# An antibody against the helical face of a Comamonas DUF4224 protein

The surface covered by this binder is mostly helical, with a few loop residues at its edges. It belongs to a DUF4224 domain-containing protein from Comamonas, and it offers a mixture of exposed aromatic and aliphatic side chains, acidic and basic groups, and open backbone. The binder is an antibody Fv, with a heavy chain (HC) and a light chain (LC). Residues are numbered sequentially along each chain as shown.

Target sequence: MAEFLTSQERRELTGFAWRGKQADWLRSKGLPFKTDGSRLIVLRTHVHQWLAGKKFSGGGGVNLGAIK

Starting antibody: VH: QVQLVQSGGEVKKPGASVKVSCKASGYTFTSYYISWVRQAPGQGLEWMGWINPKNGLTNYEQKFQGRVTMTTDTSTGTAYMELRSLTSDDTAVYYCAREKLPGRGGGGSDDKDVWGQGTTVTVSS VL: DIQLTQSPDSLAVSLGERATINCKSSQSSSLSEFLPYALAWYQQKPGQPPKLLIYWASKRASGVPDRFSGSGSGTDFTLTISSLQAEDVAVYYCQQDLIFPYTFGGGTKVDIK

The two antibody chains divided the surface between them. HC covered target F16, K21, W25, S28 and K29. There HC Y33 packed against W25, S28 and K29 and hydrogen-bonded to S28, HC W50 and HC L57 lay on F16, and HC E99 formed a salt bridge with K29. LC covered target E9, E12 and L13 and the helix running from R44 to A52. LC L31 sat on the first of these groups, while LC F34, Y37 and L98 packed along the second, around L51. LC E33 paired with target R44.

Everything that follows, the structures as much as the effects on binding, was calculated; no experiment was done. Each round applied one or two mutations to the baseline, meaning the best design so far, and a variant replaced the baseline only if it was predicted to bind better.

## 1. HC P102 and LC F100

The mutations were P to A at position 102 of HC and F to S at position 100 of LC, both in third CDR loops. Together they made a far poorer predicted binder, so the starting design remained the baseline. HC P102 had packed on target W50, and A102 made only marginal contact with W50 and L51. LC F100 had packed on target G15 and shared a backbone-to-backbone hydrogen bond with E12; S100 kept neither firmly. HC Y33 also lost its packing on S28. Both new side chains are smaller and probably covered less of the target, but the pair cannot be separated.

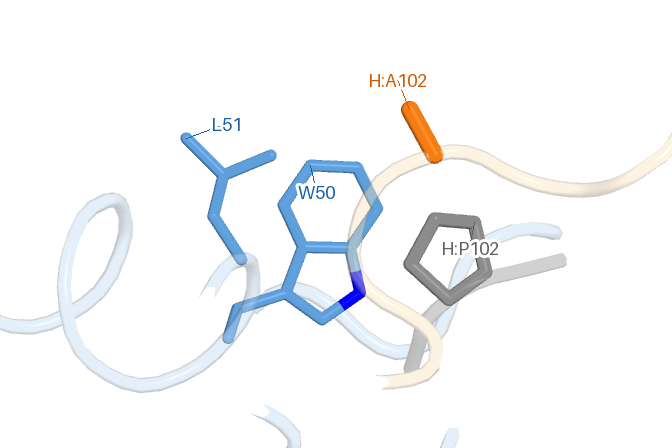
HC P102A, shown with target W50 and L51; the old side chain is gray, the new one orange and the target's residues blue. In every panel, a dashed line is a polar contact in that particular model; only those that persist from model to model count as bonds in the text.

## 2. LC F100

This round changed one residue, F to H at position 100 of LC. The variant was a better predicted binder and became the new baseline. The backbone hydrogen bond with target E12 survived. The H100 side chain added hydrogen bonds to the backbone of E12, L13 and G15, and it packed on T14 and G15. HC P102 lost its packing on target W50, evidently a tolerable price. The likely reason is polarity: histidine can hydrogen-bond to exposed backbone, and phenylalanine's side chain cannot.

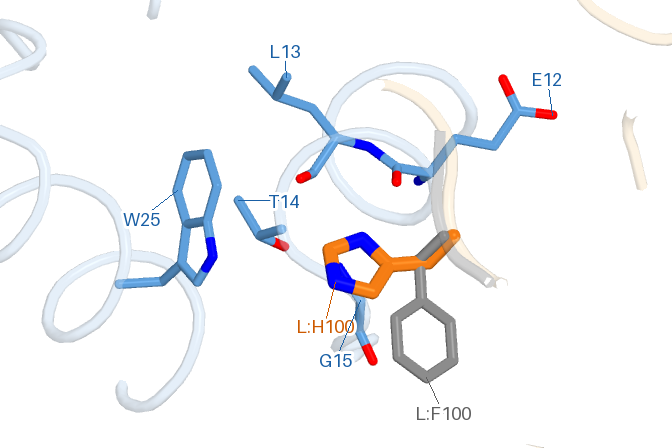
LC F100H, shown with target E12, L13, T14, G15 and W25.

## 3. HC Y33 and LC H100

Here Y to W at position 33 of HC was combined with H to T at position 100 of LC. The pair was predicted to weaken binding greatly, and the baseline stayed. HC W33 still packed on target W25, S28 and K29 but lost the hydrogen bond to S28, which HC N52 now supplied. LC T100 kept only slight contact with E12 and G15, and all of H100's hydrogen bonds were gone. HC R104 gained packing on target W50 and L51, while LC Y37 let go of H48 and LC L98 of L51. The missing hydrogen bonds at LC 100 are the most visible loss, though the round does not isolate them.

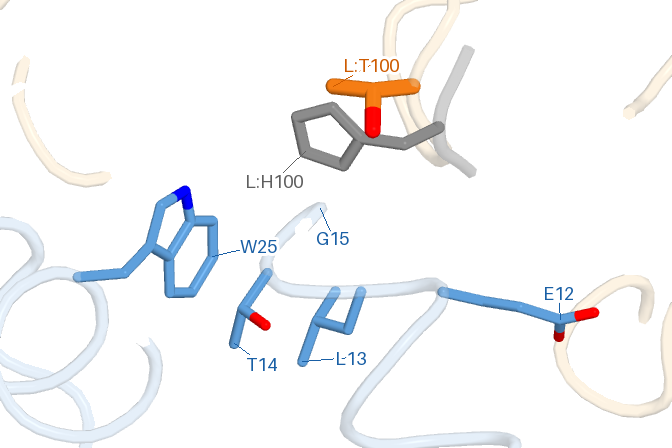
LC H100T, shown with target E12, L13, T14, G15 and W25.

## 4. HC Y33 and LC H100

The same LC mutation, H to T at position 100, came with Y to P at position 33 of HC. Again the result was a far poorer predicted binder, and the baseline was unchanged. HC P33 was left with a marginal contact to target K29, so the packing on W25 and S28 disappeared. LC T100 lost the same hydrogen bonds as before. HC N52 bonded to S28 and HC P102 packed on target W50 and L51, but LC F34, Y37 and L98 lost contacts with R44, H48 and L51 respectively. Proline has no aromatic ring to lay against W25, which may have added to the loss.

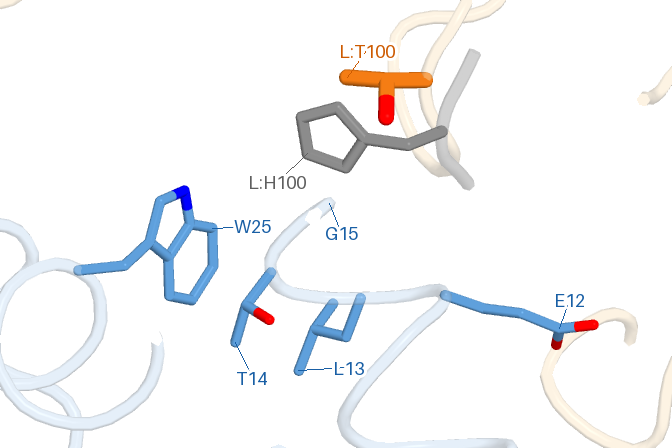
LC H100T, shown with target E12, L13, T14, G15 and W25.

## 5. LC S29 and Y37

Both mutations fell in the first CDR loop of LC: S to T at position 29 and Y to S at position 37. The variant was expected to be a much weaker binder, and the baseline held. In the baseline, S29 hydrogen-bonded to target E12, and Y37 packed on H48 and L51. The variant's predicted placement was too uncertain for its new contacts to be read. Serine is far smaller than tyrosine, so a loss of packing at position 37 is a reasonable suspicion, but the share due to S29T is unknown.

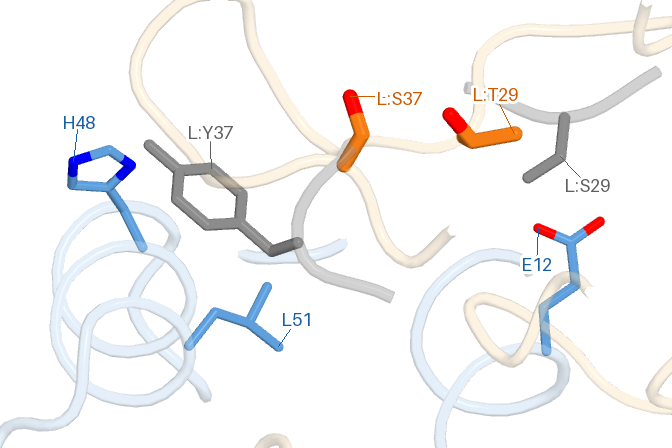
LC Y37S and S29T, shown with target E12, H48 and L51.

## 6. LC L98

The single mutation was L to N at position 98 of LC, in its third CDR loop. It brought a large predicted loss, and the baseline was kept. L98 had packed on target L51, one aliphatic side chain against another. No reliable pose emerged for N98, so its replacement contacts are unknown. The probable cause is the swap of a hydrophobic side chain for a polar amide beside a leucine.

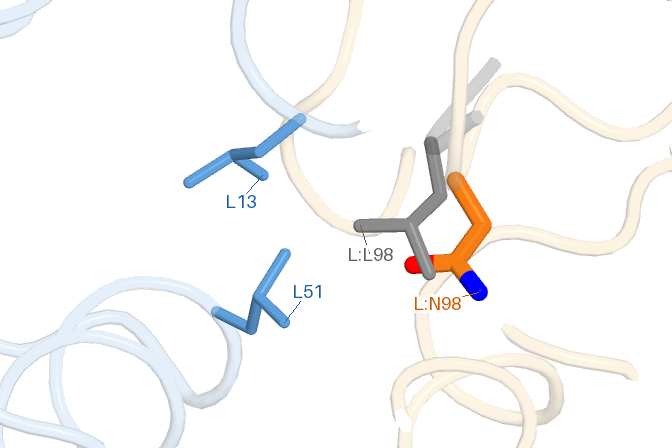
LC L98N, shown with target L13 and L51.

## 7. LC L31

Position 31 of LC was mutated from L to R. This was predicted to hurt binding badly, so the baseline did not move. L31 had packed on target E9, E12 and L13. With two glutamates so near, an arginine might look attractive, yet the model could not place the variant with confidence. One plausible reading is that a charged group was a poor substitute for leucine beside L13, whatever the acids might have offered.

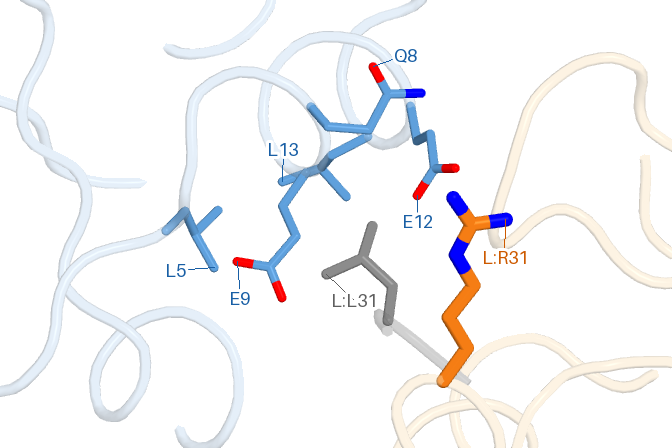
LC L31R, shown with target L5, Q8, E9, E12 and L13.

## 8. HC R104 and LC S29

R to N at position 104 of HC was paired with S to W at position 29 of LC. The variant was a poorer predicted binder, and the baseline stayed in place. At HC 104 little changed, since both residues made only fleeting contact with target K55. At LC 29, the hydrogen bond from S29 to E12 was lost, and W29 merely grazed that residue. Replacing a small hydroxyl with a bulky ring may therefore explain part of the decline, although the two mutations were not tested apart.

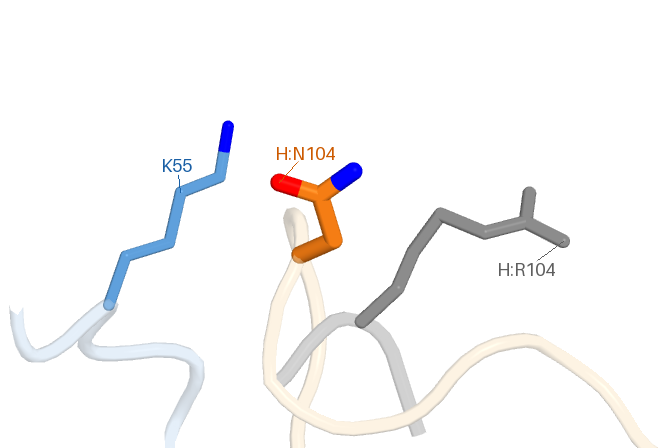
HC R104N, shown with target K55.

## 9. HC P102 and G103

Two neighbors in the third CDR loop of HC changed: P to I at position 102 and G to S at position 103. Predicted binding was essentially unchanged, and the baseline was retained. P102 packed on target S28 and K29 in the baseline, whereas I102 had no lasting contact. S103 came close to S28, K29 and G30 without settling firmly, and HC R104 now packed on K55. The small losses and gains may have offset one another.

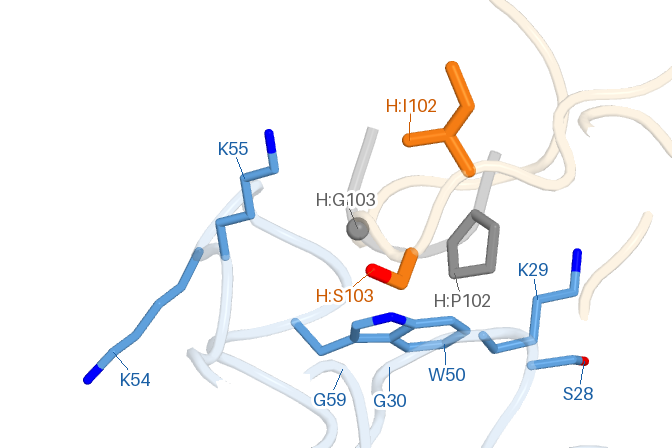
HC P102I and G103S, shown with target S28, K29, G30, W50, K54, K55 and G59.

## 10. HC Y33 and LC L98

This round joined Y to H at position 33 of HC with L to V at position 98 of LC. It was predicted to weaken binding, and the baseline carried on. HC H33 kept the hydrogen bond to target S28 and the packing on S28 and K29, but lost W25. LC V98 still packed on L51. HC N52 gained a bond to S28 and LC E33 one to H48, while HC W50 and L57 lost F16, and L57 also lost K21. Histidine's smaller ring probably covered less of this region, though V98 may have contributed.

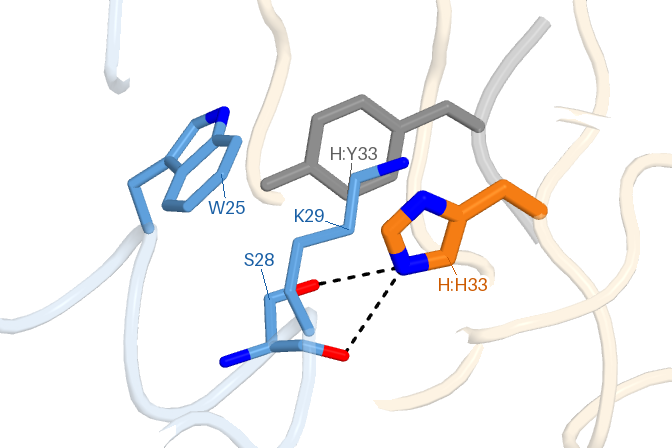
HC Y33H, shown with target W25, S28 and K29.

## 11. HC P102 and LC L31

The mutations were P to L at position 102 of HC and L to I at position 31 of LC. The pair made a far poorer predicted binder, leaving the baseline as it was. HC L102 only brushed target K29, where P102 had packed on S28 and K29. LC I31 held on to E9 and L13 but lost E12, and LC L98 no longer packed on L51. Both new residues are hydrophobic, so that property alone was not enough. The listed losses look modest beside the size of the drop, and the contacts do not fully explain it.

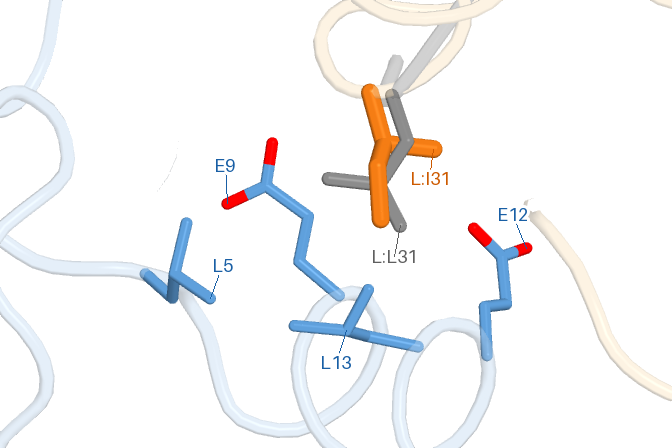
LC L31I, shown with target L5, E9, E12 and L13.

## 12. HC G103 and G107

Two glycines in the third CDR loop of HC were replaced: G to Q at position 103 and G to A at position 107. The variant was predicted to bind about as well as the baseline, which was kept. Q103 hydrogen-bonded to target S28 and packed on it, where G103 had scarcely met K55. A107 stayed marginal, near G53. HC R104 also gained a backbone-to-backbone hydrogen bond with S28. The contacts do not show why these additions brought no predicted gain, a reminder that more contacts need not mean stronger binding.

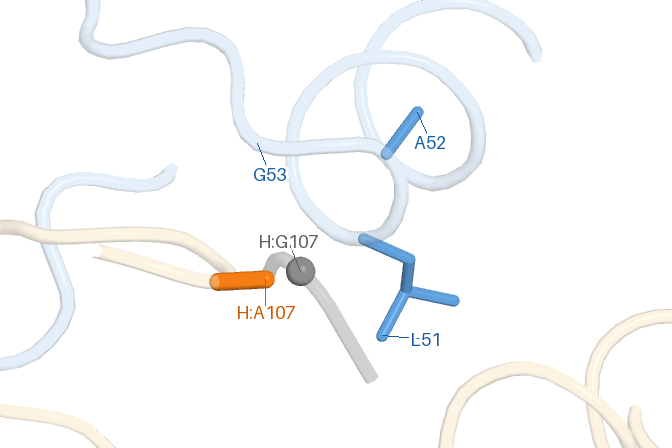
HC G107A, shown with target L51, A52 and G53.

## 13. HC Y33 and G103

Y to F at position 33 of HC was combined with G to L at position 103 of the same chain. The result was a better predicted binder, and it became the new baseline. F33 kept the packing on target W25, S28 and K29 while giving up the tyrosine's hydrogen bond to S28; HC N52 now made one there. L103 packed on target W50, which G103 had not touched. The added hydrophobic contact with W50 is a likely contributor, but the two mutations were not separated.

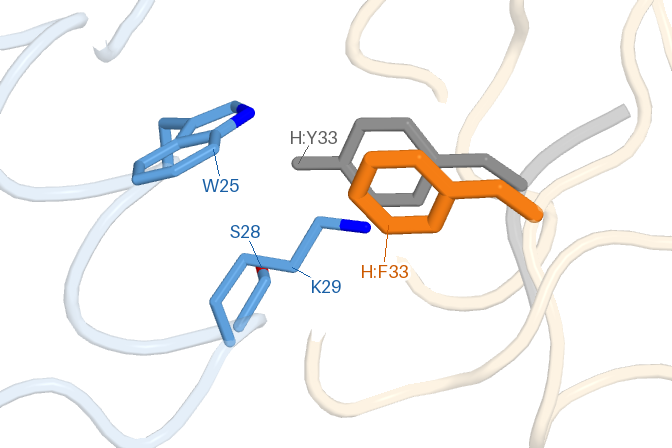
HC Y33F, shown with target W25, S28 and K29.

## 14. LC Y37 and A38

Adjacent residues in the first CDR loop of LC changed: Y to F at position 37 and A to R at position 38. Together they were predicted to strengthen binding, and the variant became the new baseline. F37 kept all of Y37's packing on target H48, L51 and A52. R38 packed on L51, where A38 had made no lasting contact. In HC, L101 gained target W50, L103 gained S28, and R104 formed a backbone-to-backbone hydrogen bond with S28, while L57 lost W25. Arginine's longer side chain probably let it reach L51, but credit for the gain remains shared.

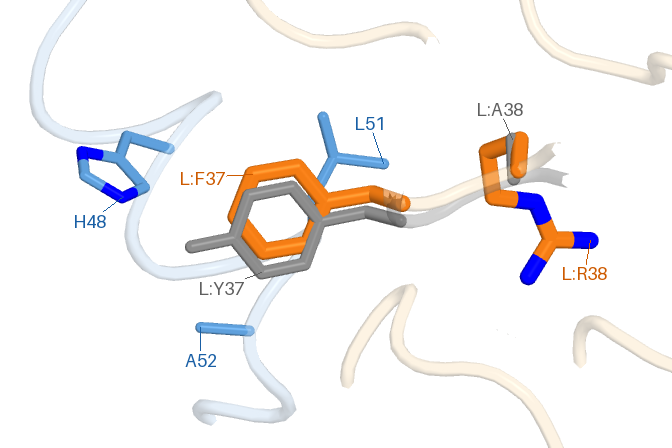
LC Y37F and A38R, shown with target H48, L51 and A52.

## 15. LC S30 and I99

The mutations were S to K at position 30 and I to K at position 99, both in LC. They gave a far poorer predicted binder, so the baseline from round 14 stood. S30 had made slight contact with target E9 and R44, and I99 had packed on E12. The variant's pose was too uncertain to show what the lysines did. Exchanging a hydrophobic residue for a charged one at position 99 may have been costly, but S30K could also have played a part.

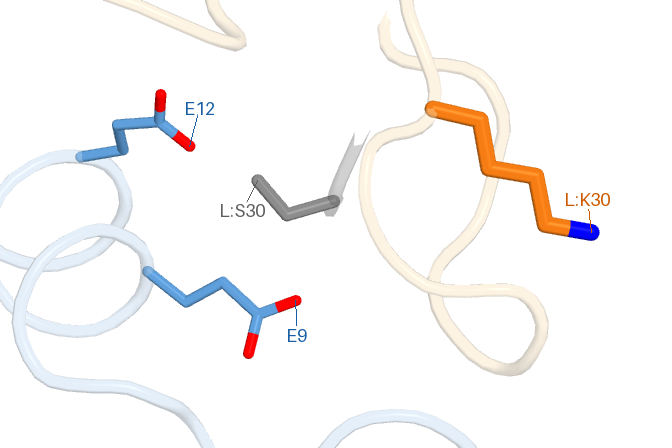
LC S30K, shown with target E9 and E12.

## The final design

The best design overall was the one from round 14. It carried F100H, Y37F and A38R in LC and Y33F and G103L in HC, and it was a far better predicted binder than the starting antibody.

Final antibody: VH: QVQLVQSGGEVKKPGASVKVSCKASGYTFTSYFISWVRQAPGQGLEWMGWINPKNGLTNYEQKFQGRVTMTTDTSTGTAYMELRSLTSDDTAVYYCAREKLPLRGGGGSDDKDVWGQGTTVTVSS VL: DIQLTQSPDSLAVSLGERATINCKSSQSSSLSEFLPFRLAWYQQKPGQPPKLLIYWASKRASGVPDRFSGSGSGTDFTLTISSLQAEDVAVYYCQQDLIHPYTFGGGTKVDIK

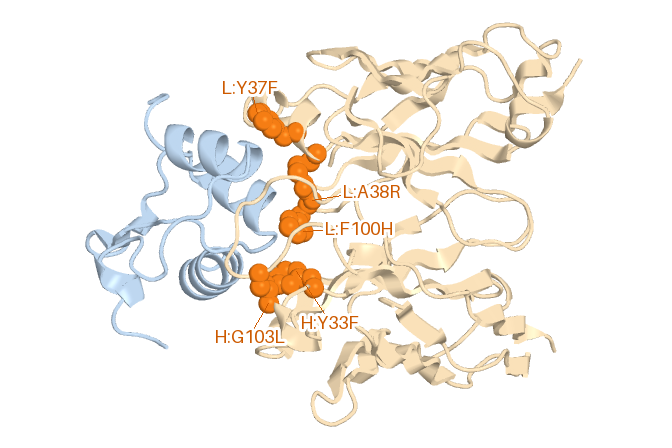
The whole final complex, with the target pale blue, the binder pale orange and the side chains that differ from the start as orange spheres.

## What this target wants from a binder

The predictions favored hydrophobic and aromatic packing at the center of each chain's contact, with hydrogen bonds to the target's backbone where it lies open.

On the LC side, target L51 was the hub. It favored leucine at LC 98, where asparagine alone brought a large predicted loss, and an aromatic ring at LC 37. Phenylalanine served there in a better pair, while serine appeared in a much poorer one. LC 31 favored leucine beside E9 and L13; arginine alone was strongly disfavored, and isoleucine came with a large drop in a pair. Nearby acids on the target are thus a weak argument for adding positive charge at LC 31, and perhaps at LC 30 and 99.

LC 100 gave the clearest positive lesson. Histidine beat phenylalanine on its own, apparently by hydrogen-bonding to the backbone of E12, L13 and G15. Serine and threonine there appeared only in much poorer pairs.

On the HC side, position 33 favored a flat aromatic residue against W25, S28 and K29. Phenylalanine was part of a gain, and proline and histidine, which lost W25, were parts of losses. Tryptophan kept the packing but was tested only alongside the unfavorable-looking LC threonine, so it remains undecided. HC 103 could take leucine, probably for its contact with W50, while serine and glutamine came in pairs that changed little. HC 102 was harder to read: isoleucine was tolerated in its pair, while alanine and leucine sat in much poorer ones.

For a next design, the predictions favor keeping these packing positions hydrophobic, keeping histidine at LC 100, and testing the paired mutations one at a time.